# Changing a three-helix minibinder against a DUF985 domain-containing protein

The target is a DUF985 domain-containing protein, and the binder is a 68-residue minibinder.

Target sequence: MSSSPLTAKQVIAALNLTPHPEKGFYIETFRDSNGISTSTSTTTTGDETSTSDNTRPHSTCIYYLLEGESGLSHWHRVLDAVEVWHYYAGAPLKLSLAWDDGTPVRDVVLGQDLMAGERPQVVVQRGEWQHAQSLGDWTLVGCTVAPAFVFESFQMAKEGWEPNGAGKETE

Starting binder, the first parent sequence: NEARIERALENMQLFLKDYFKQENYDEEQARKWFKKQYKRAMRSDSEEVERLADKLFDEYLAILKEQQ

Computed backbone of the complex, before any changes:
Amino acid sequence: MSSSPLTAKQVIAALNLTPHPEKGFYIETFRDSNGISTSTSTTTTGDETSTSDNTRPHSTCIYYLLEGESGLSHWHRVLDAVEVWHYYAGAPLKLSLAWDDGTPVRDVVLGQDLMAGERPQVVVQRGEWQHAQSLGDWTLVGCTVAPAFVFESFQMAKEGWEPNGAGKETE
Amino acid sequence: NEARIERALENMQLFLKDYFKQENYDEEQARKWFKKQYKRAMRSDSEEVERLADKLFDEYLAILKEQQ
Repeated sequence: MSSSPLTAKQVIAALNLTPHPEKGFYIETFRDSNGISTSTSTTTTGDETSTSDNTRPHSTCIYYLLEGESGLSHWHRVLDAVEVWHYYAGAPLKLSLAWDDGTPVRDVVLGQDLMAGERPQVVVQRGEWQHAQSLGDWTLVGCTVAPAFVFESFQMAKEGWEPNGAGKETE
Repeated sequence: NEARIERALENMQLFLKDYFKQENYDEEQARKWFKKQYKRAMRSDSEEVERLADKLFDEYLAILKEQQ
């Protein structure tokens, strides 16, 4: 049985994805209104106060689409949160993970072909460097970050940077 | 505090720099994205923060265009 595969444009339109400043397309589908501190409340007579300050939501989720033509994303990491990548559709995606400590870069293929060694779920640890490449026309994934993603915990490497150990053969 | 906000701004600026290397970038989408992230870093969406976000975006965009 054969059918035309969906195009990246069709997926982007169907999920209302928008360009991500780094590369690819995304939409945040969930940001927990609950966090470590008090949730929102009305600020009227009875005097519940408004939300403010040091609340960090429990988690965030996005859809993320990367096209093969975009090439490699920049190396980046989240210092204080764990990220889980979930394969949804499209070509497999190579996710490269590194600790910048002399150990070799570890490559994992995110995808559904278990017999080929692909895995549909990959965990990225706090502070672990990562970058990605779609291995075909496009890949659609979900990314969950817990606690919620914030830019003050994000670090993106400068252009041309490689982790200490890049290019070494895996052991 | 100020160090936390500075770190967020530095990361946001790096994202914009990479984004504007593309041939078909959408300046208005980049502005919307920047303002959203700035309000999150400031933990405020007051009119003053909104206006400052627009000002900062304009200043950074001017710097990027000058480097081209």

Every structure and every binding outcome described here was computed by a predictive model; none was measured in an experiment.

## Arg4 to Tyr and Arg40 to Gln

The first candidate changed Arg4 to Tyr in helix 1 and Arg40 to Gln in helix 2. It ranked far worse than the parent sequence, which was kept. In the parent, Arg4 formed a salt bridge with the target's Glu152, and Arg40 formed one with the target's Glu28 while lying against the target's Arg31. The candidate's binding pose was too uncertain to read. Both replacements are uncharged, so the loss of two charge pairs probably contributed, though the pair cannot be separated.

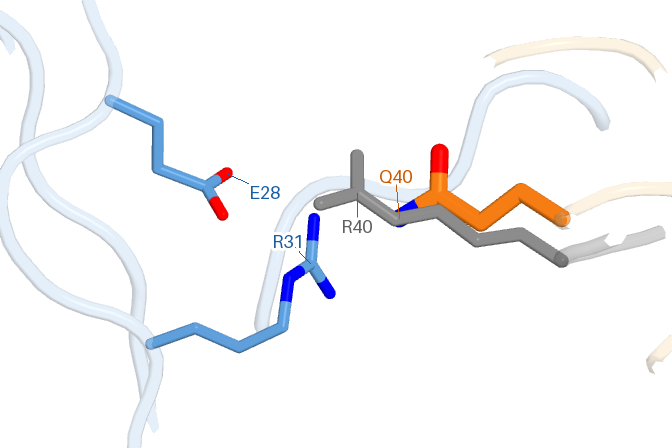
Arg40 to Gln, with the old side chain in gray, the new one in orange and the target's Glu28 and Arg31 in blue. Dashes in these pictures mark polar contacts in a single prediction; a bond that most other predictions lack is treated as absent in the text.

## Arg40 to His

This candidate made a single change, Arg40 to His, and was predicted to be damaging. The parent sequence stayed in place. Arg40 had paired with the target's Glu28, despite sitting near the like-charged Arg31 of the target. No reliable placement was predicted for the histidine. Histidine is smaller than arginine and usually mostly neutral, so a weaker charge pairing with Glu28 is a likely reason.

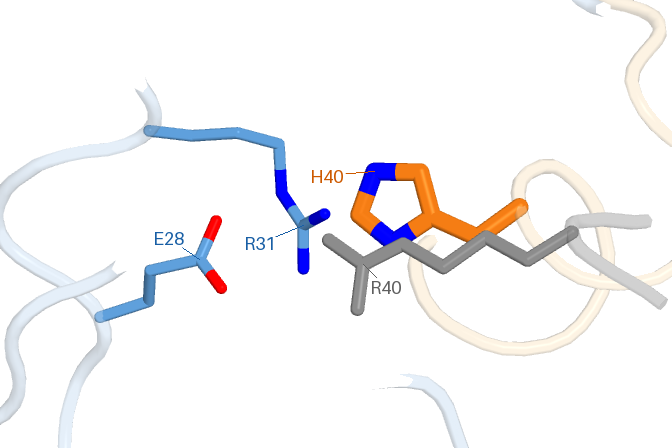
Arg40 to His, shown with the target's Glu28 and Arg31.

## Phe15 to Tyr and Arg40 to Asp

Here Phe15 in helix 1 became Tyr, and Arg40 became Asp. Together the changes were predicted to destabilize the complex strongly, and neither was carried forward. Phe15 had packed against the target's His20, Pro21, Glu22, Phe151, Phe154 and Met156; Arg40 had paired with the target's Glu28. The model did not settle on a trustworthy pose. An aspartate near Glu28 would replace attraction with repulsion, a plausible cause, but the effect of the tyrosine remains unresolved.

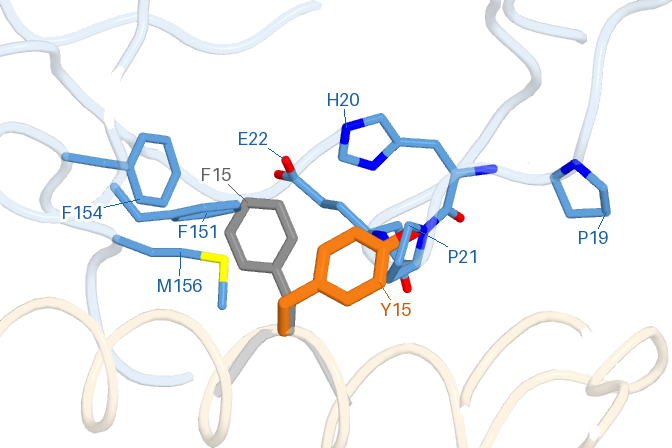
Phe15 to Tyr, laid onto the earlier design's pose, with the target's Pro19, His20, Pro21, Glu22, Phe151, Phe154 and Met156.

## Gln29 to Asp and Trp33 to Glu

Two helix 2 residues changed in this candidate: Gln29 to Asp and Trp33 to Glu. It ranked worse, leaving the parent sequence as it was. Gln29 had packed on the target's Pro19, and Trp33 on the target's Pro21 and Phe151; neither replacement held a lasting contact. The binder also shifted: Arg7 moved from the target's Glu152 to its Leu79, and Asp18 lost a hydrogen bond to the target's His74. Swapping a large aromatic for a charged side chain probably weakened the nonpolar packing.

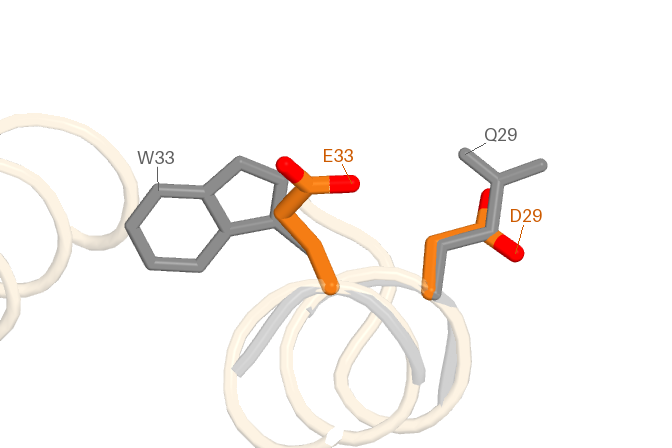
Trp33 to Glu and Gln29 to Asp, with the old binder laid onto the new pose; no target residue is close enough to be drawn.

## Met12 to Ile

Met12 in helix 1 was changed to Ile, alone. The candidate ranked better and became the new parent sequence, carrying Ile12 forward. Before and after, residue 12 packed on the target's Phe151, so a nonpolar contact was preserved. Around it the pose shifted: Asp18 exchanged its contacts with the target's His74 for packing on Pro21, Gln22 reached the target's Pro19, and Phe15 let go of the target's Met156. These mixed gains and losses do not clearly explain the improvement.

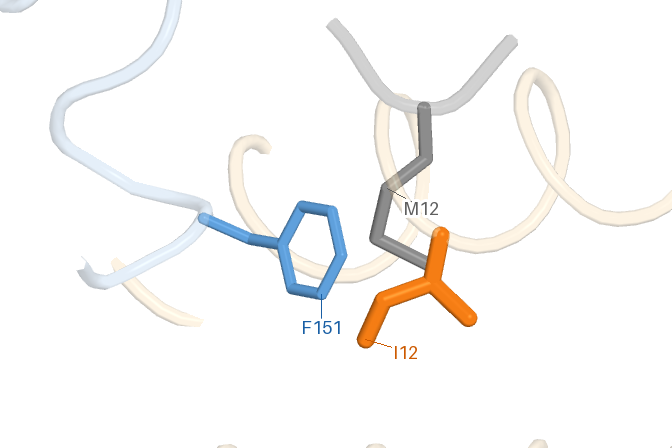
Met12 to Ile, shown with the target's Phe151.

## Gln37 to Ile

With Ile12 in place, Gln37 in helix 2 was changed to Ile. This single change was predicted to be highly damaging, and glutamine was retained. Gln37 had packed on the target's Phe151. The candidate gave no dependable view of what isoleucine did there. Isoleucine is nonpolar and lacks glutamine's amide, so the loss of polarity may matter, although the parent's listed contact was packing alone.

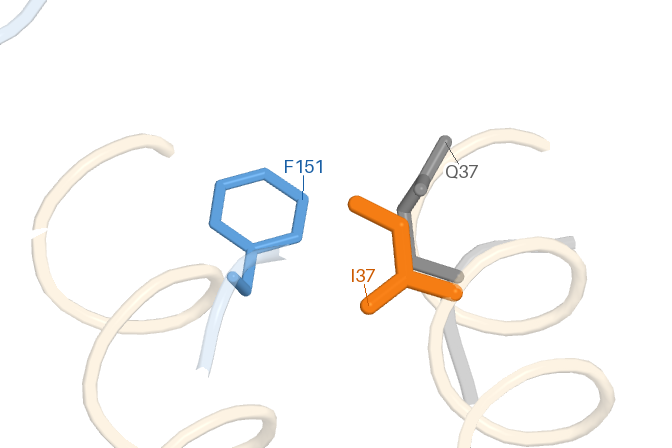
Gln37 to Ile, laid onto the earlier design's pose, with the target's Phe151.

## Arg4 to Tyr and Arg40 to Tyr

Both arginines were replaced by Tyr in this candidate. It ranked far worse, and the parent sequence kept Arg4 and Arg40. Tyr4 only grazed the target's Glu152, where Arg4 had formed a salt bridge. Tyr40 found no stable partner in place of the target's Glu28 and Arg31. As uncharged residues, the tyrosines could not replace the two salt bridges, which is the likeliest reason for the drop.

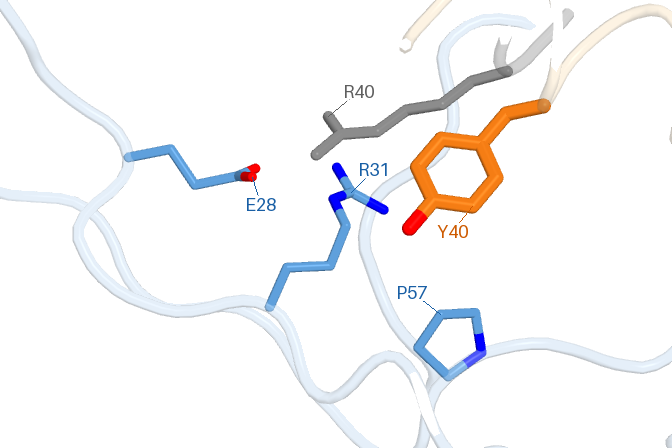
Arg40 to Tyr, with the target's Glu28, Arg31 and Pro57.

## Tyr19 to Trp and Gln37 to Leu

This candidate combined Tyr19 to Trp in helix 1 with Gln37 to Leu in helix 2. The combination was predicted to be severely damaging and was not carried forward. Trp19 packed on the target's Pro19, where Tyr19 had packed on its Thr18. Leu37 still packed on the target's Phe151, as glutamine had, while Asp18 lost its packing on the target's Pro21. Since the main contacts largely survived, they do not account for so large a fall.

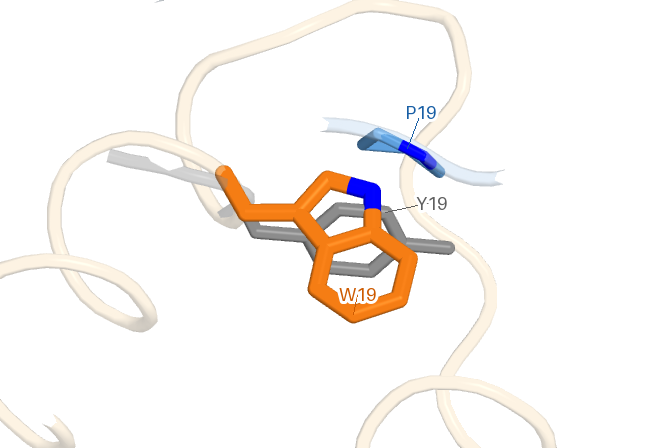
Tyr19 to Trp, with the old binder laid onto the new pose and the target's Pro19 drawn.

## Phe15 to Met and Gln29 to Glu

Phe15 became Met and Gln29 became Glu. The candidate ranked worse, so both original residues remained. Met15 covered much of the same target surface: His20, Pro21, Phe151 and Phe154, plus Glu22 and Met156, but without Tyr26. Residue 29 had no steady contact before or after. Arg43 gained a hydrogen bond to the backbone of the target's Asp53, while Gln22 lost its packing on the target's Pro19. The contacts leave the poorer ranking unexplained.

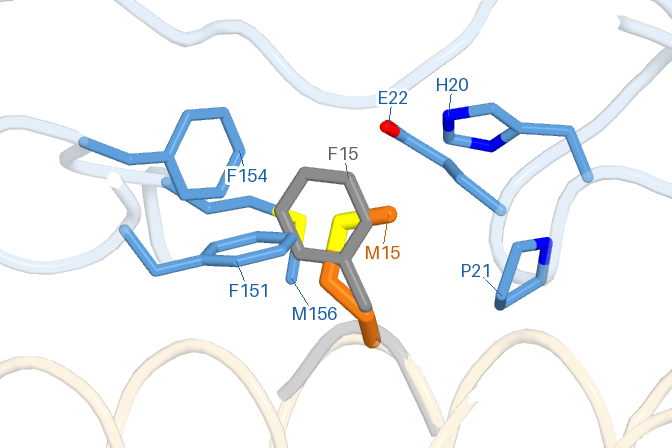
Phe15 to Met, with the old binder laid onto the new pose and the target's His20, Pro21, Glu22, Phe151, Phe154 and Met156.

## Gln29 to Arg and Gln37 to Leu

Two glutamines in helix 2 changed here, Gln29 to Arg and Gln37 to Leu. The result was predicted to destabilize the complex strongly, and the parent sequence stood. Gln29 had no steady target contact to lose, whereas Gln37 packed on the target's Phe151. The new arrangement could not be predicted with confidence. Losing glutamine's polarity at 37 is a possible reason, but the arginine may also have contributed.

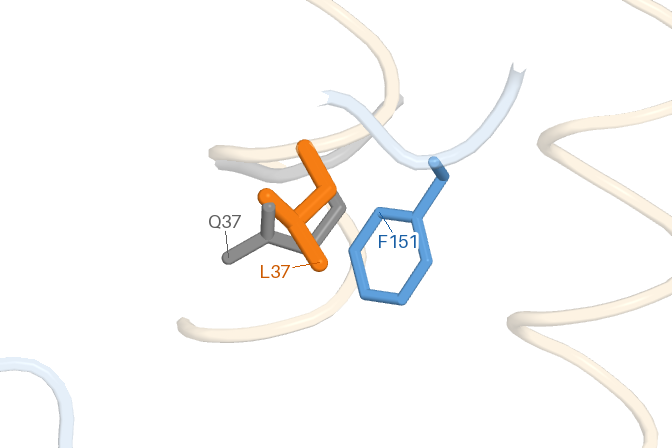
Gln37 to Leu, laid onto the earlier design's pose, with the target's Phe151.

## Arg7 to Lys and Phe15 to Asp

In helix 1, Arg7 was changed to Lys and Phe15 to Asp. This candidate ranked far worse, and neither change was kept. Arg7's side chain had hydrogen-bonded to the backbone of the target's Glu152. Phe15 had packed on the target's His20, Pro21, Tyr26, Phe151 and Phe154. The replacement contacts were too uncertain to interpret. A charged aspartate suits such a largely nonpolar surface poorly, a likely contributor, while lysine's share is unknown.

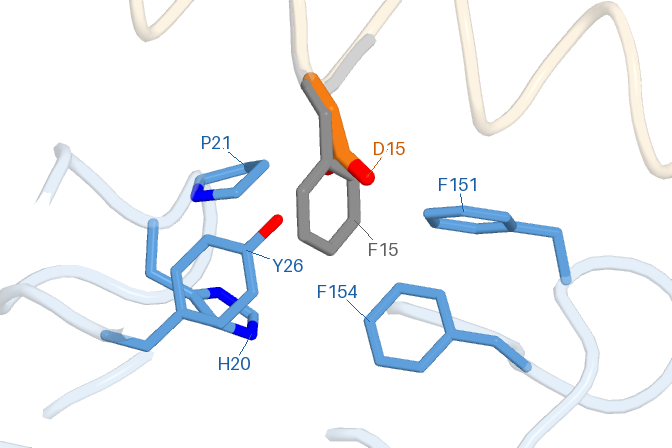
Phe15 to Asp, laid onto the earlier design's pose, with the target's His20, Pro21, Tyr26, Phe151 and Phe154.

## Asp18 to Leu and Trp33 to Ile

Asp18 in helix 1 became Leu, and Trp33 in helix 2 became Ile. The two changes were predicted to be highly damaging together; the parent sequence was unchanged. Asp18 had packed on the target's Pro21, and Trp33 on its Phe151. No clear pose emerged for the replacements. Isoleucine is smaller than tryptophan and not aromatic, so lost packing at 33 is a reasonable inference, but this pair alone cannot assign the blame.

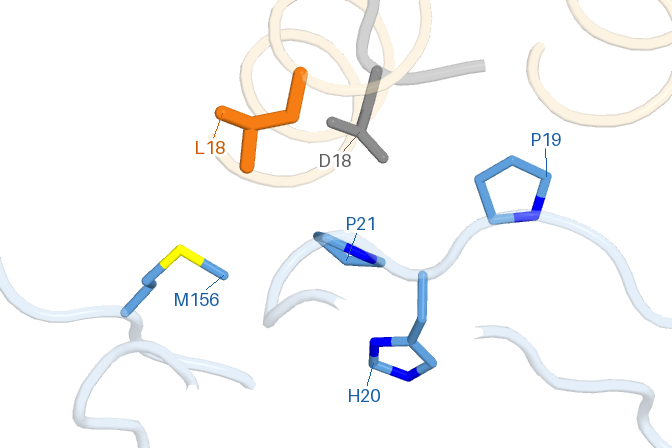
Asp18 to Leu, with the target's Pro19, His20, Pro21 and Met156.

## Arg7 to Asp and Arg43 to Ala

This candidate changed Arg7 to Asp in helix 1 and Arg43 to Ala in a loop. It ranked far worse, so both arginines stayed. Arg7 had packed on the target's Glu152 and hydrogen-bonded to its backbone; Arg43 had made only slight contact with the same target residue. The changed interface was not confidently resolved. Placing a negative aspartate near Glu152 would introduce repulsion, which probably contributed.

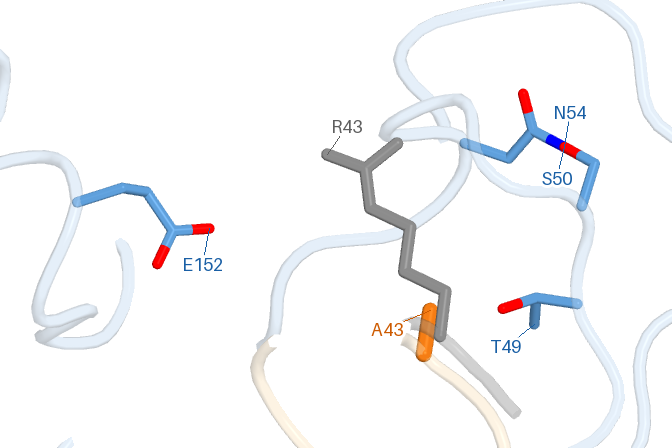
Arg43 to Ala, with the target's Thr49, Ser50, Asn54 and Glu152.

## Asn11 to Leu and Gln29 to Trp

Asn11 in helix 1 was changed to Leu, together with Gln29 to Trp in helix 2. The predicted effect was strongly destabilizing, and neither was adopted. Asn11's side chain had hydrogen-bonded to the backbone of the target's Phe151 and Phe154 while packing on both residues. Gln29 had no steady contact. The model offered no firm pose, but leucine cannot make those side-chain hydrogen bonds, a likely part of the loss.

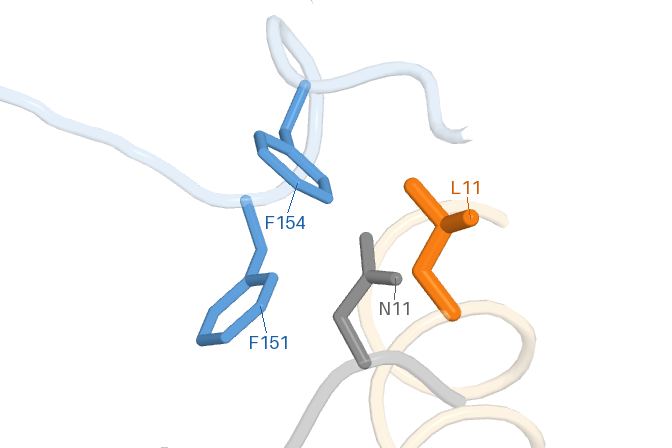
Asn11 to Leu, with the target's Phe151 and Phe154.

## Asp18 to Leu and Tyr19 to Trp

Neighboring residues in helix 1 changed here: Asp18 to Leu and Tyr19 to Trp. The pair was predicted to be advantageous, and both joined the parent sequence. Leu18 packed on the target's Glu22, His74 and Met156, while Trp19 packed on its Pro19 and Pro21 and made a backbone-to-backbone hydrogen bond with Pro21. Gln22's side chain gained hydrogen bonds to the backbone of the target's Pro21 and Glu22. Greater nonpolar contact probably helped, though the two changes were not tested apart.

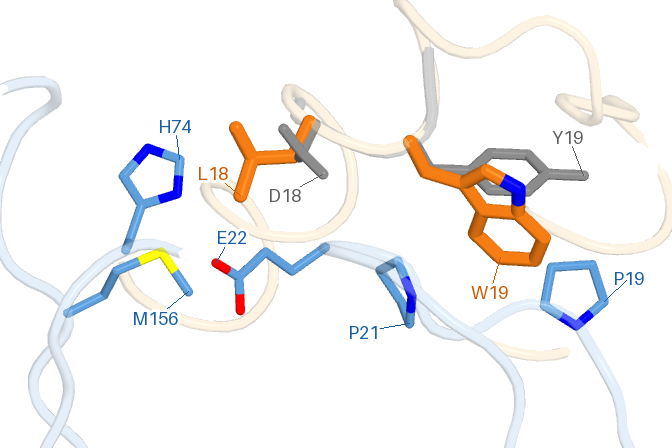
Asp18 to Leu and Tyr19 to Trp, with the old binder laid onto the new pose and the target's Pro19, Pro21, Glu22, His74 and Met156.

## Asn1 to Ala and Leu18 to Trp

Asn1, in the loop at the binder's start, became Ala, and the newly adopted Leu18 became Trp. This candidate ranked worse, so Asn1 and Leu18 remained. Residue 1 had no steady contact in either version. Trp18 left the target's Glu22, His74 and Met156 for its Pro21 and Lys23. Phe15 lost packing on Met156, and Gln22 lost both hydrogen bonds to the target's backbone. Tryptophan's greater bulk may have disturbed this neighborhood.

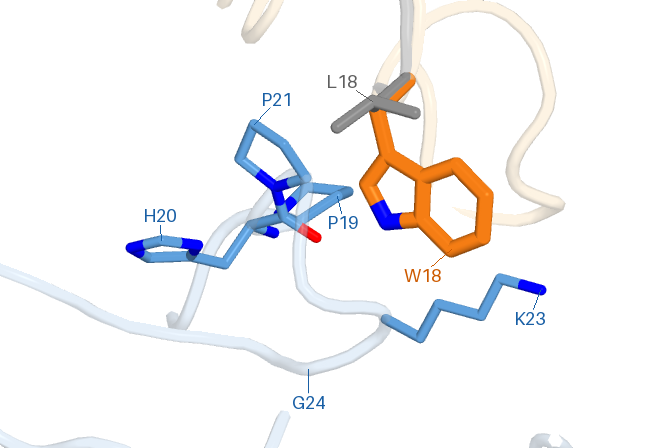
Leu18 to Trp, with the old binder laid onto the new pose and the target's Pro19, His20, Pro21, Lys23 and Gly24.

## Phe15 to Met and Glu50 to Asp

Phe15 to Met was tried again, now with Leu18 and Trp19 present, alongside Glu50 to Asp in helix 3. The candidate ranked better, and Met15 and Asp50 entered the parent sequence. Met15 kept packing on the target's Pro21, Phe151, Phe154 and Met156, giving up only His20. Residue 50 touched nothing on the target steadily in either version. The contacts show that methionine preserved most of the packing, not why the ranking rose.

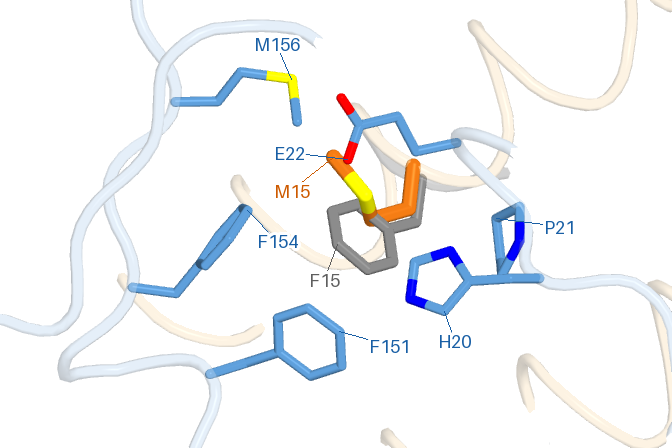
Phe15 to Met, with the target's His20, Pro21, Glu22, Phe151, Phe154 and Met156.

## Leu14 to Tyr and Arg43 to Glu

The last candidate changed Leu14 to Tyr in helix 1 and Arg43 to Glu in the loop. It was predicted to be damaging, and the parent sequence was retained. Tyr14 kept packing on the target's Met156 and added Lys158. Glu43 touched the target's Ser52 and Thr55 lightly, replacing Arg43's faint contacts with Asp53, Asn54 and Glu152. Lys21 gained a salt bridge with the target's Glu159, but Asn11 lost packing on Phe151. Reversing the charge near acidic target residues may have hurt.

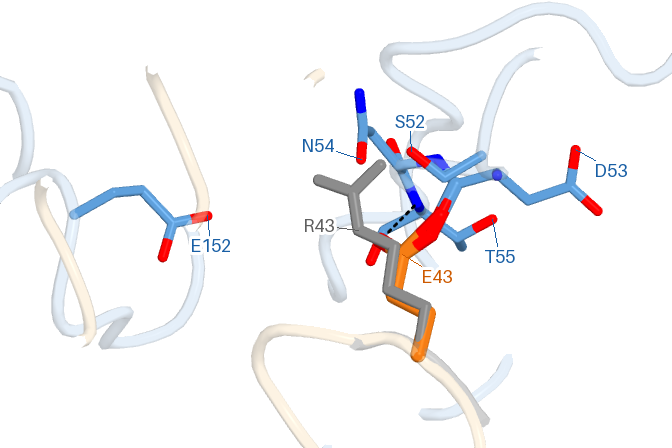
Arg43 to Glu, with the target's Ser52, Asp53, Asn54, Thr55 and Glu152.

## The final design

The best design carried Ile12, Met15, Leu18, Trp19 and Asp50, and ranked far better than the starting binder.

Final binder sequence: NEARIERALENIQLMLKLWFKQENYDEEQARKWFKKQYKRAMRSDSEEVDRLADKLFDEYLAILKEQQ

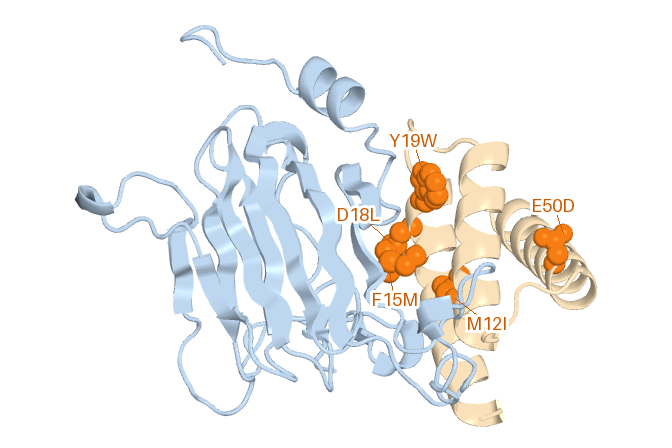
The whole final complex, with the target in pale blue, the binder in pale orange and the side chains that differ from the start as orange spheres.

## What this target wants from a binder

The predictions favor a nonpolar helix 1 face bordered by well-placed polar and positive residues. Ile12 packs on the target's Phe151, and this change improved the ranking by itself. Leu14 and Leu18 reach Met156, while Trp19 covers Pro19 and Pro21. Leucine at 18 and tryptophan at 19 succeeded together, so their separate contributions remain open. Tryptophan at 18 ranked worse, though alongside another change.

Position 15 favors a nonpolar side chain against Pro21, Phe151, Phe154 and Met156. Methionine's value appeared to depend on its companions or the surrounding sequence: it ranked worse in one pairing and better in another. Tyrosine and aspartate both appeared in much poorer candidates, but never alone.

Positive charge matters at the edges. Arg40 pairs with the target's Glu28, and all four replacements tried there accompanied worse rankings, with histidine doing so alone. Arg4 pairs with Glu152, and Arg7 packs on that same residue; keeping both is the safer choice. Negative charge near these acidic target residues is best avoided.

Polar side chains also have a place. Asn11 hydrogen-bonds to the backbone of Phe151 and Phe154, and Gln22 to that of Pro21 and Glu22. Gln37 is worth keeping, since isoleucine alone was highly damaging and leucine fared badly in two combinations. In helix 2, Trp33 packs on Pro21 and Phe151; its glutamate and isoleucine replacements both accompanied losses, though never in isolation.

Gln29, Arg43 and Glu50 offer less certain lessons, because their changes always came with others. The broad preference is to fill the nonpolar surface without surrendering the polar and charged contacts around it.